Mutating a minibinder against a Dysgonomonas PepSY-like protein

The chemical problem at this site was to cover two different surfaces with one small helical protein. One was a largely hydrophobic helical stretch, and the other a region of strands where aromatic, polar and charged side chains sat close together. The target was a putative beta-lactamase-inhibitor-like PepSY-like domain-containing protein from Dysgonomonas, possibly just one domain of it.

Target sequence: MKRLLFLFLALSLVTGAFAGRWGRMTEIKANDLPQASKNIISKYFKGLSNVSFAGEWPDNYGVHLNGDYKLNFYKDGSLKEAEAKYKSLPMGILKELPREVHSYIESKYGKWSLKEVEVKRTRIEVELENGNLEAKLKFDRSGKLLKEKIDD

Starting minibinder, 66 residues: MTKEEKEIMEAMKKLLDELENKTFSEEELKEARKKIKDLLERMPKDNLQSQYLMGQIFKAFAKQAQ

Structure prediction before any mutation:
């Protein structure tokens, strides 16, 4: 009794963080993703066969792809976040954003590596890199550039 | 993913299956806790499946310990 309680208490801080977020995720098949999400994967990531893992939370979906791309989708299937660990995200994914956003980025950063795209409720955030340079851009949801910072 | 990371992922799947499908003794829970700590330290941190598996392991372990 005391040994079981001690084991539980000693692990409880770590368990709370992981069980709260990851314990609430349900594993799903790629085909169970919303149609809009499946369309995005098919258009830019060469199809559902490249999904290595998919999960569902109450409010969103998470997807891991071959090549270590990570995607997150809203419940309606629209893009919430895309991240690249190694190779650039396909630049075509910018077509999921307002035309002004993708036009600006393709014009100025077309040869850069696209590392992250995040579609928040009020903002669109994009991160790119080129060698030692890192670019972070913020747009409003209509596609107006709000902030642009390039660091080395 | 490295060969070592694949082996860690398989060990996590095995532990989860065991925790979900048998009742652990007090001594087995003590050993499982040590294994959970080791797997947590060695798992690929930036991997959705590893995060999922560890979350399910913690949930299953907590059920055994109550």
């Amino acid at each position: 009794m005391k040994r079981l309680l001690f084991l539980f208490l000693a692990l409880s801080l770590v368990t709370g963080a992981f069980a709260g977020r990851w314990g609430r995720m349900t594993e799903i098949k790629a085909n169970d993703l919303p149609q809009a999400s499946k369309n995005i994967i098919s258009k830019y990531f060469k199809g559902l066969s490249n999904v290595s893992f998919a999960g569902e939370w109450p409010d969103n979906y998470g997807v891991h792809l071959n090549g270590d791309y990570k995607l997150n989708f809203y419940k309606d299937g629209s893009l919430k976040e895309a991240e690249a660990k190694y190779k650039s995200l396909p630049m075509g994914i910018l077509k999921e954003l307002p035309r002004e956003v993708h036009s600006y980025i393709e014009s100025k950063y077309g040869k850069w590596s696209l590392k992250e795209v995040e579609v928040k409720r009020t903002r669109i955030e994009v991160e790119l890199e080129n060698g030692n340079l890192e670019a972070k851009l913020k747009f409003d949801r209509s596609g107006k550039l709000l902030k642009e910072k390039i660091d080395d | 993913m490295t060969k070592e990371e694949k082996e860690i992922m398989e060990a996590m799947k095995k532990l989860l299956d065991e925790l979900e499908n048998k009742t652990f003794s007090e001594e087995e829970l003590k050993e499982a806790r040590k294994k959970i700590k080791d797997l947590l330290e060695r798992m690929p941190k930036d991997n959705l499946q590893s995060q999922y598996l560890m979350g399910q392991i913690f949930k299953a372990f907590a059920k055994q310990a109550q």

All structures and changes in binding were computed, not measured. Each step mutated the working design, meaning the best one so far, and was compared with it. Mutations always refer to the binder.

Step 1. Against the target, E26L with Y52P made for a much worse predicted binder. In the binder's second helix, E26 had formed a salt bridge with target R3 and touched L4. In its third, Y52 had rested on target M25, E27 and F53. The variant had no reliable pose. Leucine cannot pair with arginine, and proline both removes the aromatic ring and disrupts helical hydrogen bonding, so either could have been responsible. The starting design stayed.

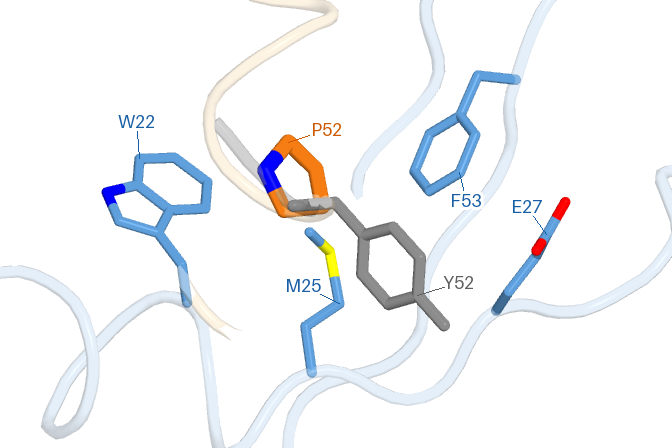
Y52P overlaid on the earlier pose, with the old side chain gray, the new one orange, and target W22, M25, E27 and F53 blue. Only one of the repeated predictions is pictured each time, with dashes for its possible hydrogen bonds; the text counts only contacts that most of the models share.

Step 2. Together, L40F, Q49N and A65T greatly weakened the modelled interaction and were dropped. Binder L40, in the second helix, had grazed target F18. In the third helix, Q49 had lain against target F53 and A65 had just reached L4. No dependable complex emerged. Asparagine is shorter than glutamine, and both it and threonine are less suited to helices than the residues they replaced, but the cause could not be isolated.

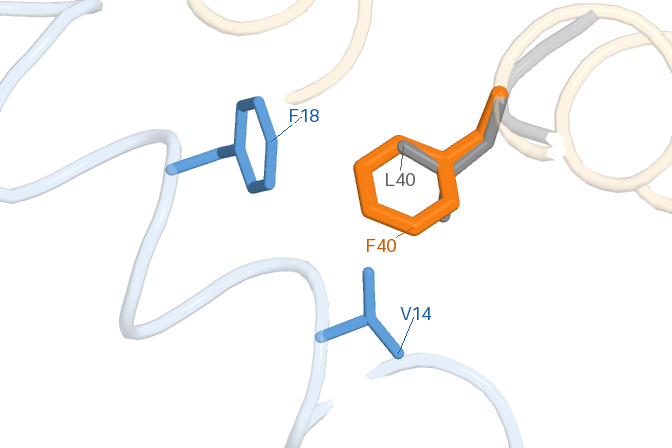
L40F overlaid on the earlier pose, near target V14 and F18.

Step 3. The E26D, K59R and A65I substitutions reduced predicted affinity. The shorter D26 still touched target L4 but lost the salt bridge to R3. In the third helix, R59 kept the lysine's hydrogen bond to the target G23 backbone and also leaned on that glycine, while I65 settled against target L4 and F8. The lost ion pair or isoleucine's branching may have outweighed the added packing. None was retained.

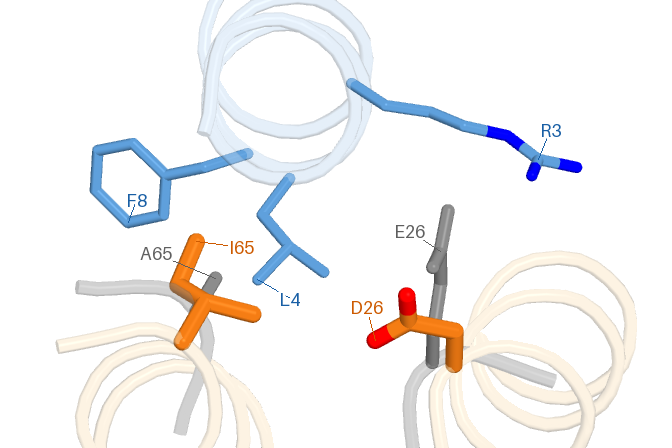
E26D and A65I with target R3, L4 and F8.

Step 4. Within the binder, L40Y, L48W and A65M sharply decreased computed affinity and were discarded. L48, at the start of the third helix, had sat on target strand residues F53, G62, V63 and H64, whereas L40 and A65 had made only glancing contacts. All three side chains grew, and the variant could not be placed with confidence. Crowding was plausible, though it could not be pinned on one position.

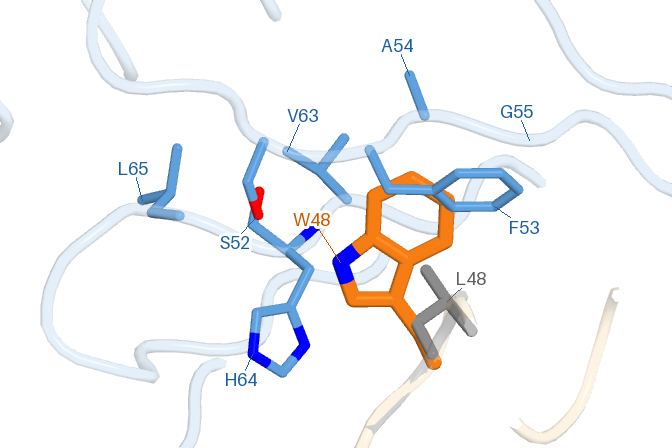
L48W overlaid on the earlier pose, among target residues including F53, V63 and H64.

Step 5. With E26Y and L48Q swapped in, the binder was predicted to be much weaker, and neither was kept. Its pose was uncertain. Tyrosine removed the charge that had paired with target R3, and glutamine put a polar amide where leucine had covered target F53 and V63. Burying an amide without hydrogen-bond partners is costly, which may have contributed.

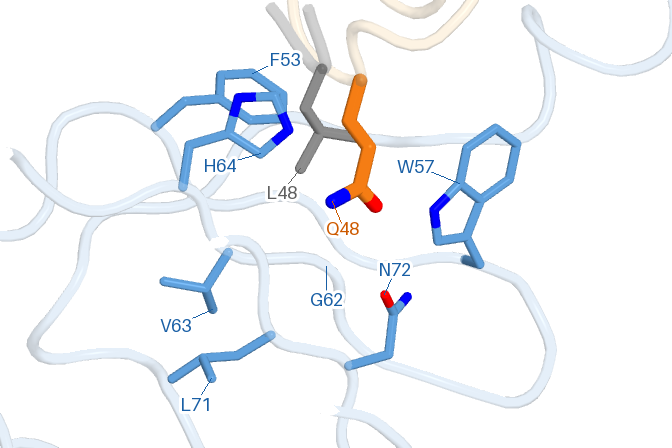
L48Q with target residues including F53, W57, V63 and H64.

Step 6. When R33M was introduced, the computed verdict for binding was improvement. In the second helix, R33 had touched only target L7, while M33 nestled against L4, L7 and F8. A flexible, uncharged side chain probably suited this greasy helical face better than a guanidinium group. The pose also shifted, bringing binder E26 against target M1 and binder F58 against target F8 and S12. This became the working design.

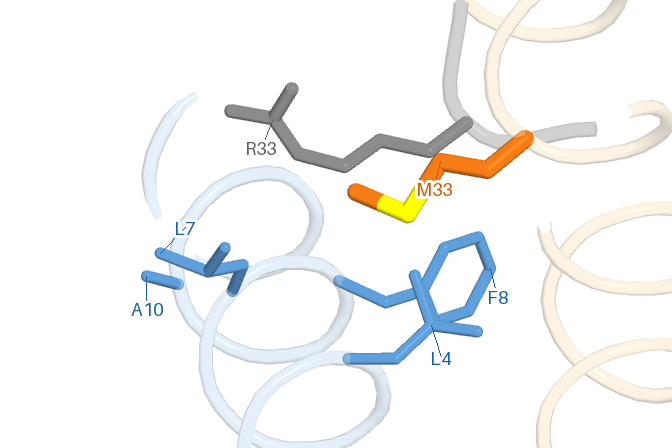
R33M with target L4, L7, F8 and A10.

Step 7. L48F with A65L made for a better predicted binder, and both were carried forward. F48 kept the leucine's contacts with target F53, G62, V63, H64 and K70, reached W57 and N72, and hydrogen-bonded to H64 through backbone. A flat ring seemed to fit this strand surface. At the other end of the third helix, A65 had only brushed target M1 and L5, whereas L65 packed against L5 and F8. Both added nonpolar contact, so the credit could not be divided.

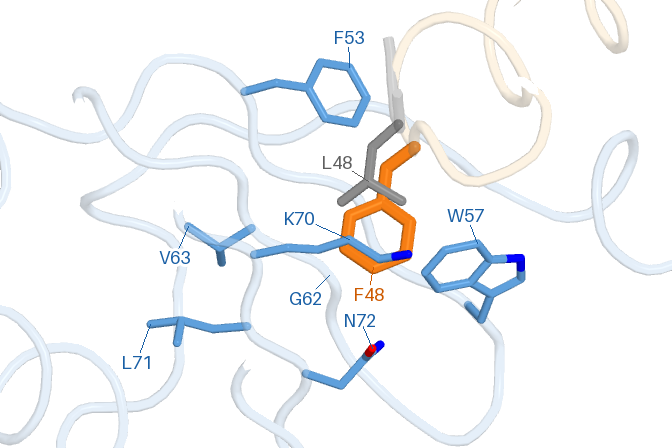
L48F with target residues including F53, W57, K70 and N72.

Step 8. Q51D strongly weakened the predicted interaction and was rejected. In the third helix, Q51 had rested on target W22. D51 kept that contact and added a hydrogen bond to W22 and a salt bridge to target R21. Elsewhere, binder M33 gained target L11 and binder F58 gained W22, but binder L40 lost target T15 and binder A62 lost F18. The new polar bonds perhaps failed to repay the cost of stripping water from a carboxylate and rearranging the packing.

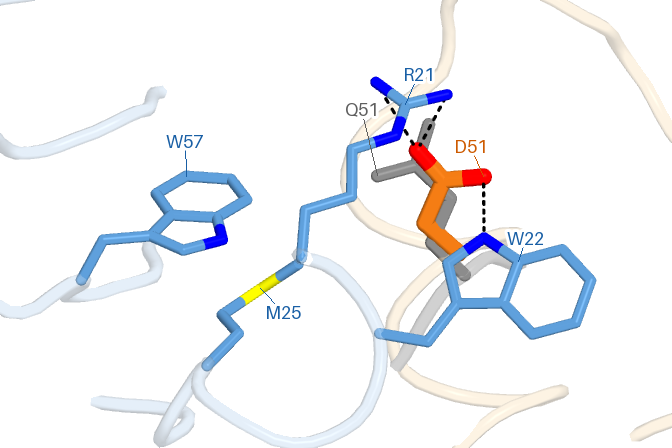
Q51D with target R21, W22, M25 and W57.

Step 9. The L40E, K59Y and L65Y substitutions greatly reduced modelled affinity and were set aside. No trustworthy pose remained. Binder L40 had by now been lying on target L11, T15 and W22, a poor setting for a charge. K59 had touched target F18 and G23 and hydrogen-bonded to the G23 backbone, and L65 had covered target L5 and F8. Tyrosine could have been awkward at either position.

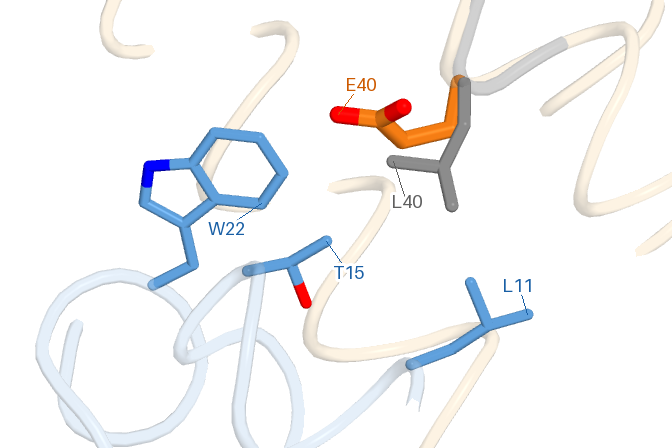
L40E overlaid on the earlier pose, near target L11, T15 and W22.

Step 10. The D46T change markedly decreased predicted affinity and was not kept. D46, in the loop before the third helix, had made a backbone hydrogen bond with target K70. T46 lost it and only skimmed target H64 and K70, although binder L29 gained contact with target M1. Aspartate may have supported the loop shape needed for that bond, with its charge also suiting the nearby lysine.

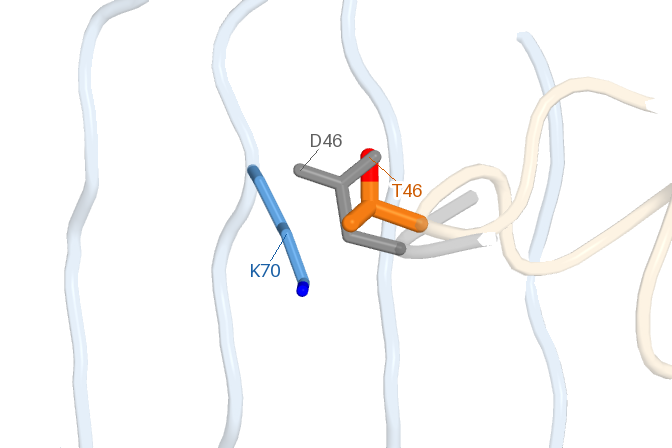
D46T with target K70.

Step 11. Swapping in Q49I left a far weaker binder in the prediction, with no well-defined pose. Q49 had lain against target F53, so extra hydrophobicity was evidently not enough there. Isoleucine branches close to the backbone and may have fitted poorly where the longer, more flexible glutamine had reached the ring. Q49 stayed.

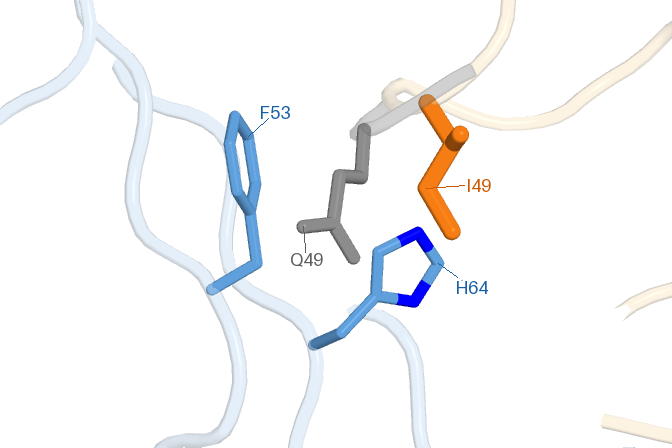
Q49I overlaid on the earlier pose, near target F53 and H64.

Step 12. With S50D introduced, the computed verdict was severe impairment, and the working design was unchanged. S50, early in the third helix, had no persistent contact with the target, yet the variant could not be positioned reliably. The contacts offered no explanation.

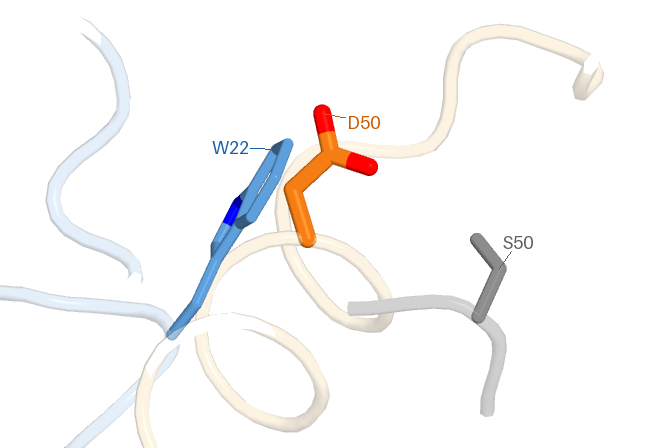
S50D overlaid on the earlier pose, near target W22.

Step 13. M9Q, P44D and S50D together made for a better predicted binder, and all were carried forward. None of these positions, in the first helix, the loop and the third helix respectively, held a steady target contact before or after. The only new contact was binder K45 against target W22. Replacing the neighboring proline may have let the loop adjust, but no variant tested that alone. Since S50D had done badly by itself, its effect appeared to depend on the accompanying mutations.

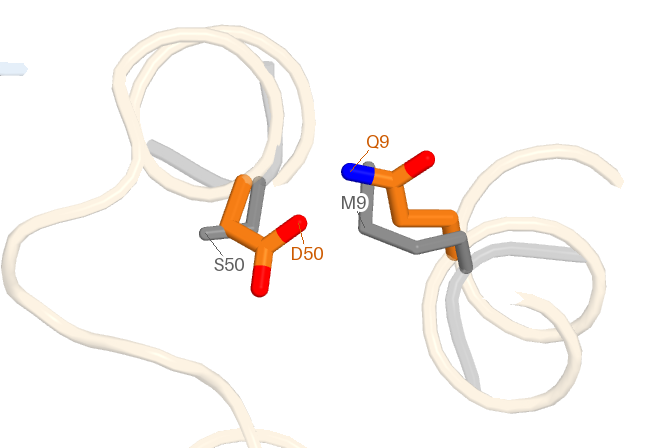
M9Q and S50D, with no target residue close enough to draw.

Step 14. M43W, F58V and F61I weakened the modelled interaction and were dropped. In the loop, W43 touched target W22 as methionine had. In the third helix, F58 had spanned target F8, L11, S12, A17 and F18, while V58 reached only L11, T15 and A17. I61 kept target F8 but lost L4. Binder I36 and M54 gained target L11 and T15 respectively, but binder L40 lost L11 and W22, and K45 lost W22. The smaller side chains probably covered the hydrophobic face less well, although W43 could also have contributed.

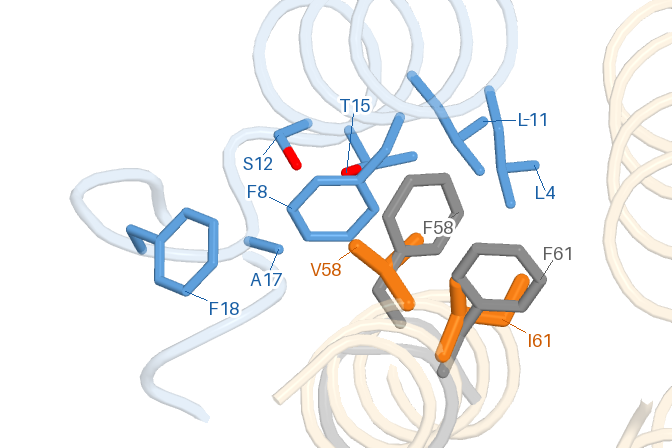
F58V and F61I with target residues including L4, F8, L11 and F18.

Step 15. The K37F and N47S substitutions reduced predicted affinity by a large margin, and neither was retained. In the second helix, K37 had lain along target L7, whereas F37 touched L11 instead. In the loop, N47 had packed against target H64, which the shorter serine hardly reached. These modest contact changes did not clearly account for so large a loss.

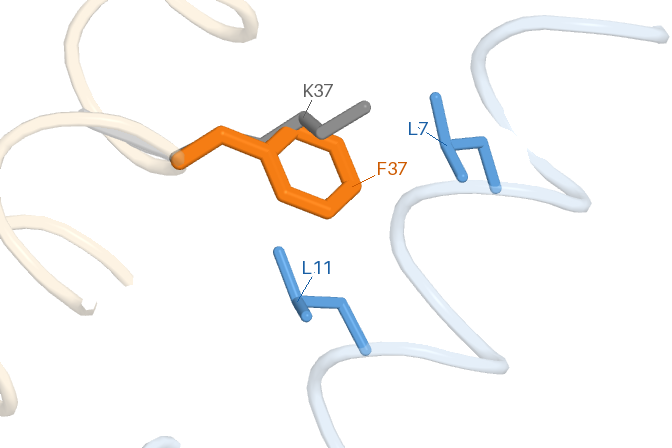
K37F with target L7 and L11.

Step 16. The E20Q change did not appreciably alter computed affinity. This first-helix position had no lasting target contact as either acid or amide, consistent with its charge mattering little. Binder K37 picked up target L11 without evident benefit, and the working design kept E20.

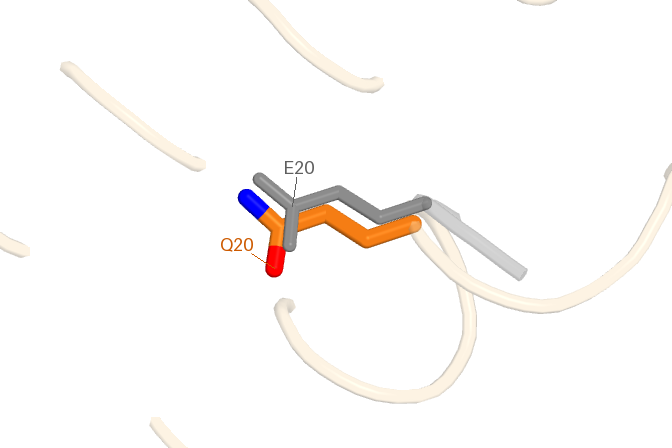
E20Q, with no target residue close enough to draw.

Step 17. With D46T swapped into the working design, which now carried D44 and D50, the predicted binder was much weaker. D46 had still made its backbone hydrogen bond with target K70, and the variant had no credible pose. The result agreed with step 10 and again suggested that this loop depended on aspartate, which was kept.

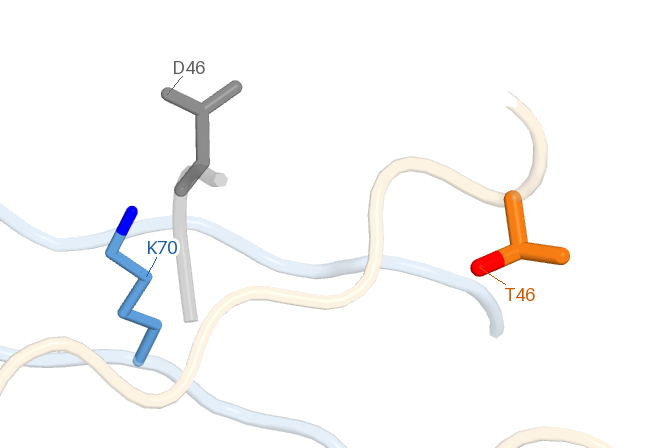
D46T overlaid on the earlier pose, near target K70.

The best design was the one from step 13, carrying M9Q, R33M, P44D, L48F, S50D and A65L. It was predicted to bind far better than the start, with a confidently modelled interface.

Final sequence: MTKEEKEIQEAMKKLLDELENKTFSEEELKEAMKKIKDLLERMDKDNFQDQYLMGQIFKAFAKQLQ

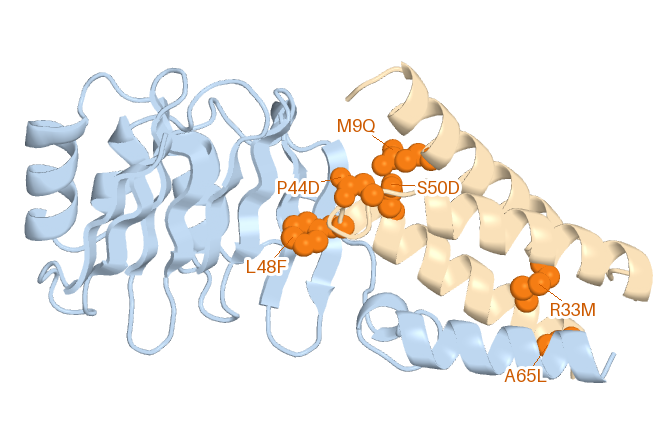
The final complex, with the target pale blue, the binder pale orange and side chains that differ from the start as orange spheres.

The predictions favored broad nonpolar coverage of the target's helical stretch. Binder M33, F58, F61 and L65 gathered around target F8, and binder L40 covered target L11, T15 and W22. Uncharged methionine at position 33 had the most direct support, having been tested alone. Phenylalanine at 58 and 61 and leucine at 40 and 65 were supported only by combined mutations.

On and around the target's strands, the predictions favored binder F48 across target F53, W57 and H64, with Q49 and Y52 also on F53. Binder D46 held a backbone hydrogen bond to target K70, and binder K59 one to the G23 backbone. At the edges, binder E5 paired with target K85, and binder E26 hydrogen-bonded to the target M1 backbone. Near target W22, they preferred neutral glutamine at binder position 51, even over a salt bridge.

The clearest things to avoid, by these predictions, were threonine at binder position 46, isoleucine at 49, aspartate at 51, and aspartate at 50 without its companion mutations. Proline at 52, glutamate at 40, and glutamine or tryptophan at 48 were also suspect, though each appeared only alongside other changes.